Designing a minibinder against Aspergillus fumigatus neutral protease 2 homolog

The target is neutral protease 2 homolog AFUA_4G13750, a member of a zinc metalloprotease family, from the fungus Aspergillus fumigatus. Its binding site combines helices, a short stretch of strand and loops rich in tyrosine and aspartate.

Target sequence: TKVASCSGSRASALSTALRNAASLANAAASAASSGSSTRFQEYFKTTSSSTRNTVAARFRAVASEASSQSSGKTTYYCTDPYGYCDSNTLAYTLPSSNLIANCDIYYSYLPALTSSCHAQDQATTTLHEFTHAPAVYSPGTDDYAYGYRASTALSASQALLNADTYALFANGTPPPPPSPLHIHFQMLDTNNGYSREP

Starting binder, 82 residues: IANVDVDFGARDPDLAQRFFVATRRLKRALIEAHEAGSRERLERTREKIDAHIAALRARGQPDELIEAAEELRRRAERFLRE

Backbone model:
Amino acid sequence: TKVASCSGSRASALSTALRNAASLANAAASAASSGSSTRFQEYFKTTSSSTRNTVAARFRAVASEASSQSSGKTTYYCTDPYGYCDSNTLAYTLPSSNLIANCDIYYSYLPALTSSCHAQDQATTTLHEFTHAPAVYSPGTDDYAYGYRASTALSASQALLNADTYALFANGTPPPPPSPLHIHFQMLDTNNGYSREP
Amino acid sequence: IANVDVDFGARDPDLAQRFFVATRRLKRALIEAHEAGSRERLERTREKIDAHIAALRARGQPDELIEAAEELRRRAERFLRE
């Protein structure tokens, strides 16, 4: 994604969120294509191979766009260029222009990454917004429901096109460890620095 | 649109969630009308927001949910003055 109006701590936050979103989306693509059918059905309400392939492809497209910092098919503003933010909005996407913008509360309210199941963070919020952009994967998602309870009550056809379903599925997928470049990250064990994950 | 997870404290949380989603979908329609520069679509969307606020009040929905819809109505009015 091409970044715009990004400086200081906001540029750093978005760069971290893009890296984390790419990691989560890649893990989610694997989980969707070849992971637990029970877990897939919990979120997407079917075990159909057609749906599993579509969801995996959307996650791979999100991962590709998030990894393409300074390039790609979307423009991601660190600020609100059109004044469309409000007191409840973390971020928004304009599908017609493939434009994404973070609102002030994206930075002040959300942690960079959470380990809590179904909780919100900057990574999964950014992943959620990428699913709306038709240039990332067509058709872009809509917002039929927010949160775990409402999102897992959708029909299969609604869940397939519900942005928060993708964010919740990705959050519940065990991510790989954070990049060593990100923090004073310490490997929890001594075997070559990573647990290689499913 | 990504939103803060909101607990409205409603007696019927599923209904409150449906009303909240409807508010967010009206916001999307308003933004699209504004992008298009269409006064007719802005006016139509404001009418739908008014009906939505009336429905929220008639169903005794939480003040926070009603205020979110009222904020959206004020935004529609600002767009119409442009």

The binder's N-terminal loop lies along target N88 to A91, near H128 and H132. Its first helix runs past target Y146, D142 and Y84, and its third helix meets target G83 to S87. All structures here are computed, and their implications for binding are estimates that no experiment has tested. Each round changes the working design, meaning the best binder so far.

In round 1, A2→H ranks better than the start. Alanine already makes backbone hydrogen bonds with target L90, A91 and E129 and rests against H128. Histidine keeps these, adds contact with target L90 and T125, and hydrogen bonds to H128. The pocket probably rewards a side chain that fills more space while offering a polar group. H2 enters the working design.

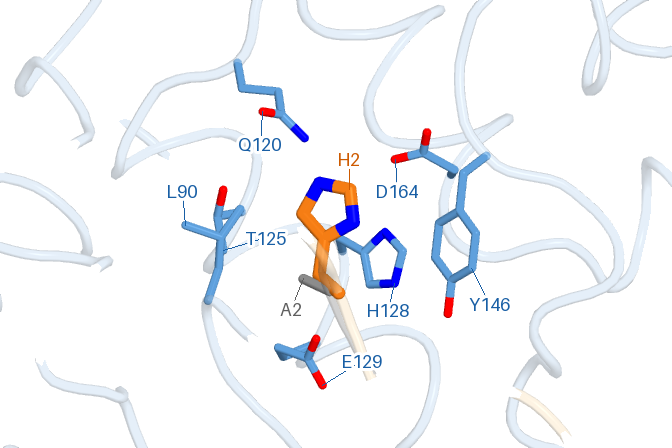
A2→H, with the old side chain in gray, the new one in orange and target residues, including L90, T125 and H128, in blue. The close-ups each come from a single predicted structure, whose polar contacts are dashed; the text follows the consensus of the predictions, so the two can differ.

Round 2 tries I1→M, which is predicted to be harmless but brings no gain. Both residues hydrogen bond through the backbone to target H128, H132, D143 and Y146, and methionine also touches T89. This position seems to work mainly through its main chain. The working design keeps I1.

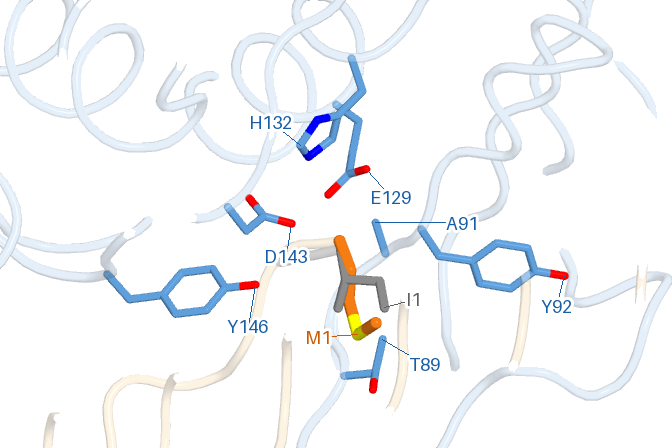
I1→M among target T89, H132, D143 and Y146.

With R25→Y in round 3, the binder scores far below the working design. This first-helix arginine forms a salt bridge with target D142, hydrogen bonds to the D143 backbone and lies against Y144. Tyrosine touches target D142 and Y144 but loses the polar interactions. The acidic loop appears to favor a positive hydrogen bond donor here, and new contacts elsewhere along the helix do not compensate. R25 stays.

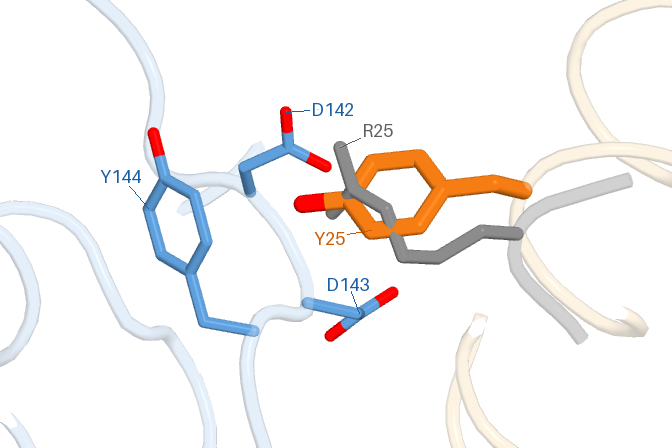
R25→Y beside target D142, D143 and Y144.

Round 4 combines N3→H and R24→D, and the predicted effect is negative. Histidine still rests on target Y146 but lacks the asparagine's hydrogen bond to it. In the first helix, aspartate gains a hydrogen bond to target Y146 but gives up the arginine's salt bridge to D86 and hydrogen bond to T89. It also brings a negative charge close to target D143. Either change could explain the result, and neither is kept.

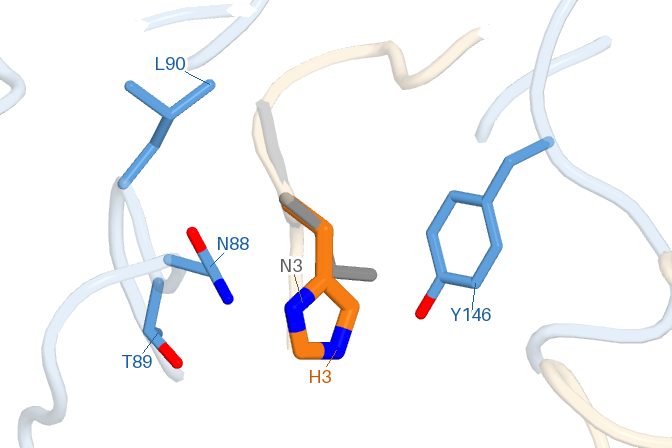
N3→H near target N88, T89, L90 and Y146.

In round 5, H2→Y with D5→N ranks level with the working design. Tyrosine keeps the backbone pairing, reaches target Q120, Y146 and D164, and trades the hydrogen bond to H128 for bonds to D164 and Y194. Asparagine holds target Q120 much as aspartate does and also touches Y194. Elsewhere, binder D14 loses its salt bridge to target R149. Gains and losses may cancel, so more contact need not mean a better design. Neither change is carried forward.

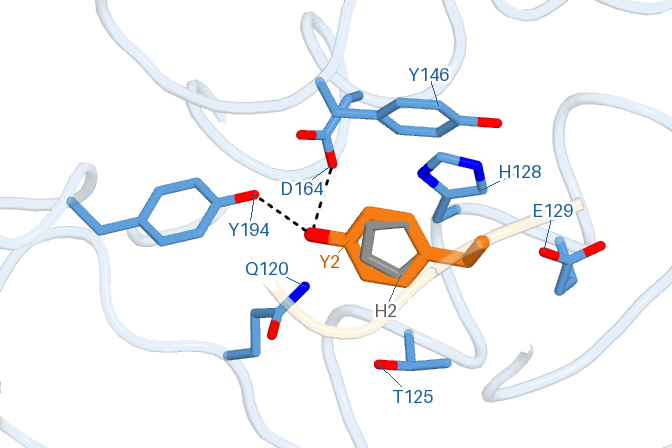
H2→Y with target T125, H128, D164 and Y194.

Round 6 pairs N3→H with E35→F and ranks worse. Binder residue 3 loses its bonds to target Q120 and Y146 and only grazes N88. At the end of the first helix, phenylalanine sits among target Y82, Y84, L94 and S97, without the glutamate's hydrogen bonds to S96 and S97. The binder shifts, and its I1 loses backbone bonds to target H128, H132 and D143. N3→H is a suspect, since round 4 shares it, but it is not tested alone. Both changes are dropped.

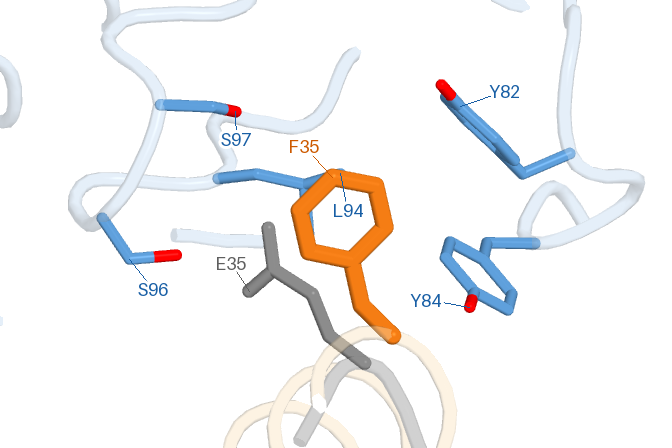
E35→F among target Y82, Y84, L94, S96 and S97.

H2→A and V4→F, in round 7, make the design less likely to bind, by the model. Alanine gives up the histidine's hydrogen bond to target H128. Phenylalanine keeps the valine's contacts with target L90 and Y109 and extends to I105 and G193. Undoing round 1 could account for the decline, so the effect of phenylalanine itself is unclear. H2 and V4 remain.

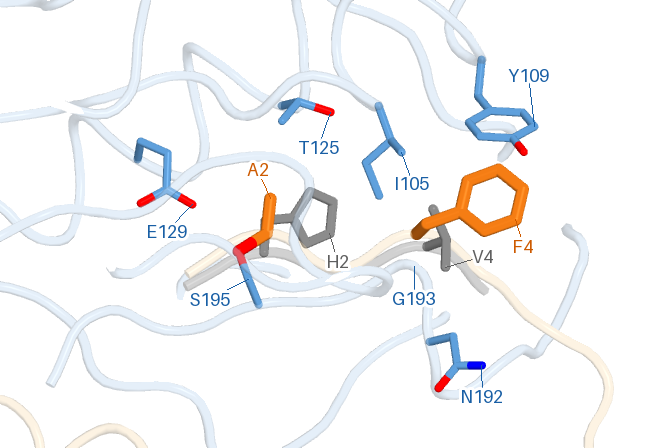
H2→A and V4→F with target I105, Y109, T125, E129 and G193.

Round 8 makes the single change N3→A, which ranks far worse. The backbone bond to target Q120 survives, but alanine neither hydrogen bonds to Y146 nor leans on it, touching R196 instead. The binder moves, and its I1 loses bonds to target H132, D143 and Y146. The asparagine's amide probably helps position the whole N-terminal loop, which also fits the histidine variants, where the bond to target Y146 is likewise missing. N3 is retained.

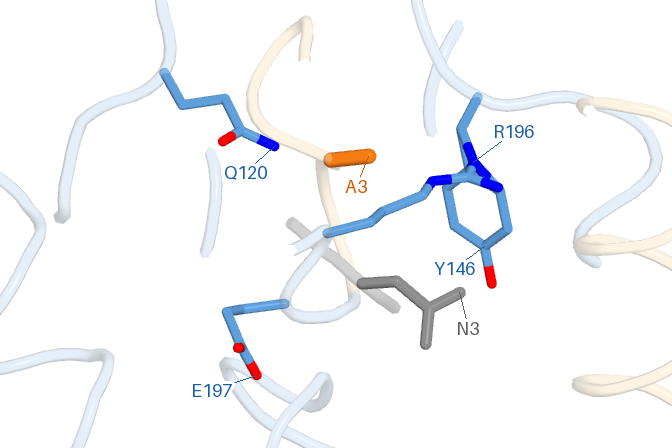
N3→A, with the old binder laid onto the new pose, near target Q120, Y146 and R196.

In round 9, H2→L together with I31→Y is predicted to be very harmful. Leucine occupies the pocket by target L90, T125 and H128, but its side chain cannot hydrogen bond. In the first helix, tyrosine keeps the isoleucine's contact with target Y84 and adds hydrogen bonding to it. Meanwhile, binder N3 loses its hold on target Y146, and binder I1 its bond to target H128. A disturbed N-terminal loop is a plausible cause, though the changes cannot be separated. Neither is adopted.

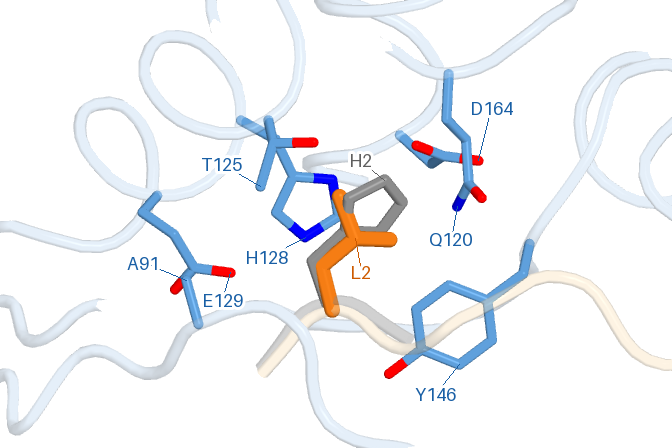
H2→L surrounded by target A91, T125, H128, E129 and Y146.

Round 10 brings I31→V and R75→Y, and the pair scores slightly above the working design. Valine touches target Y84 just as isoleucine does. In the third helix, tyrosine keeps the arginine's hydrogen bond to the target C85 backbone, loses the one to G83, and lies against D86 in place of Y84. Binder E71 also comes close to the like charge of target D86. These mixed contacts do not clearly explain the small gain. Both changes join the working design.

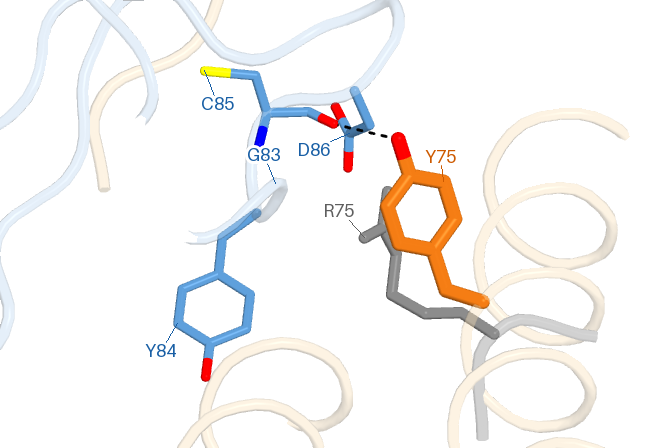
R75→Y alongside target G83, Y84, C85 and D86.

For V4→Y with D5→S, in round 11, the predicted effect is negative. Tyrosine retains the valine's contacts and adds target I105 and Y194. Serine turns to target R196, abandoning the aspartate's backbone and side-chain hydrogen bonds to Q120. Losing that attachment may be the cost, or a large ring may suit binder position 4 poorly, as is also possible in round 7. The working design is unchanged.

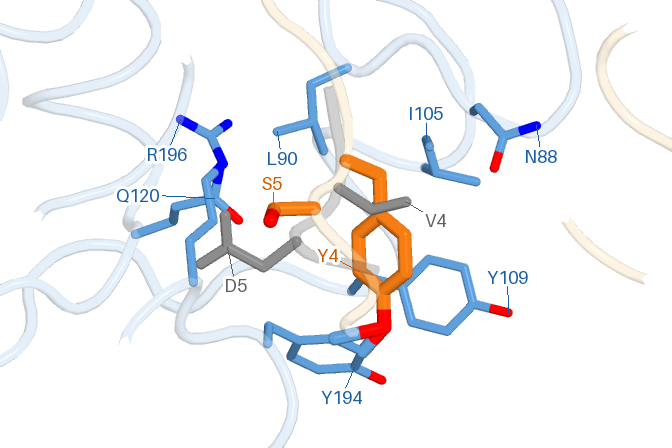
V4→Y and D5→S with target L90, Y109, Q120, Y194 and R196.

Round 12, V31→I with E35→Q, ranks slightly better. The restored isoleucine stays against target Y84. Glutamine leaves the glutamate's partners, target L94 and S96, to lie against Y84 and hydrogen bond with it. A neutral amide may suit this tyrosine, although the gain belongs to the pair. Both changes are carried forward.

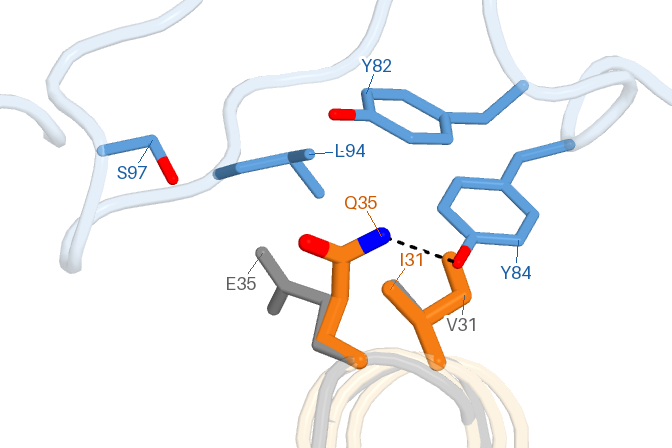
E35→Q and V31→I, with the old binder laid onto the new pose, near target Y82, Y84, L94 and S97.

In round 13, R28→S leaves the ranking about the same. The first-helix arginine forms a salt bridge with target D142, whereas serine finds no lasting partner. This bridge seems dispensable, perhaps because binder R25 pairs with the same aspartate. With nothing gained, R28 stays.

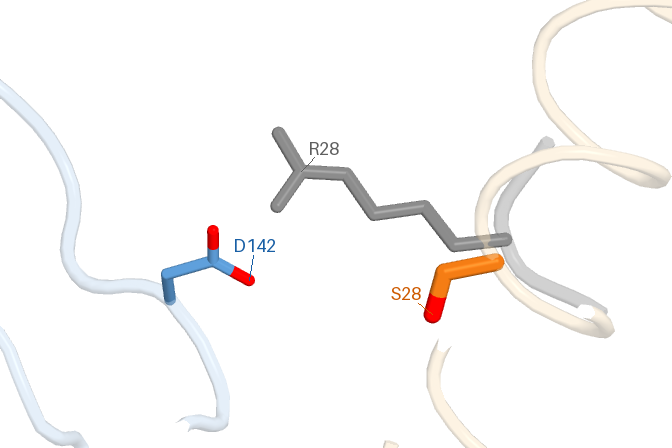
R28→S and target D142.

Round 14 tests F8→A, which scores below the working design. Neither residue makes sustained contact with the target, yet the binder shifts and its I1 loses backbone bonds to target H128, H132 and D143. The phenylalanine may brace the N-terminal loop from within the binder, something the interface contacts cannot establish. F8 is kept.

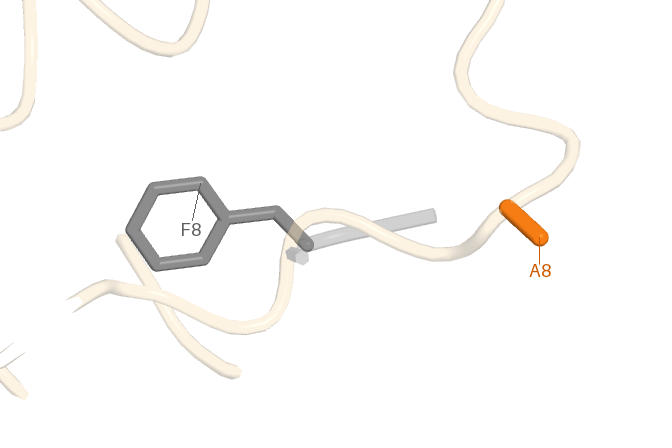
F8→A, with the old binder laid onto the new pose and no target residue near enough to draw.

The best design overall comes from round 12. It carries A2→H, E35→Q and R75→Y, ranks far better than the start, and has a confidently predicted interface.

Final sequence: IHNVDVDFGARDPDLAQRFFVATRRLKRALIEAHQAGSRERLERTREKIDAHIAALRARGQPDELIEAAEELRRYAERFLRE

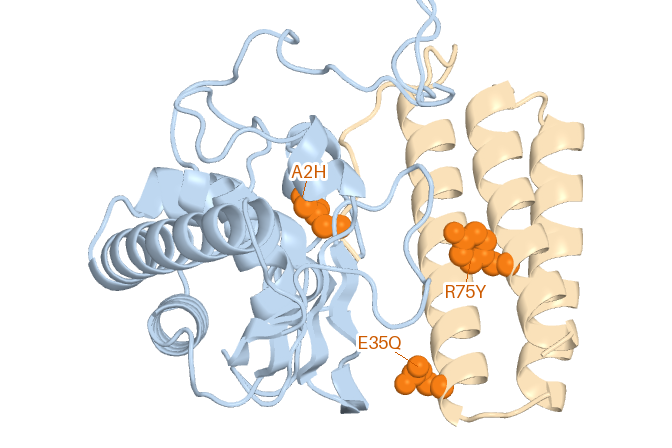
The final complex, with the target in pale blue, the binder in pale orange and the side chains that differ from the start as orange spheres.

For this target, the predictions favor an N-terminal loop held by backbone hydrogen bonds to target N88, L90, A91, Q120 and the region around H128. Binder position 1 accepts isoleucine or methionine. Position 2 favors histidine, a ring that can both fill space and hydrogen bond, and position 3 favors asparagine directed at target Y146. Binder V4 and D5 are reasonable to keep, though tested only in paired changes, and F8 appears to matter without touching the target.

Along the helices, the predictions favor positive side chains facing the target's aspartates, most clearly binder R25 and possibly R24, while R28 is replaceable. Around target Y84 and D86, they modestly favor a binder with aliphatic I31, the amide of Q35 and aromatic Y75. They argue against removing the polar groups at binder positions 2 and 3, replacing R25 with tyrosine, shrinking F8 and, less certainly, placing an acid near target D143 or an aromatic ring at binder position 4.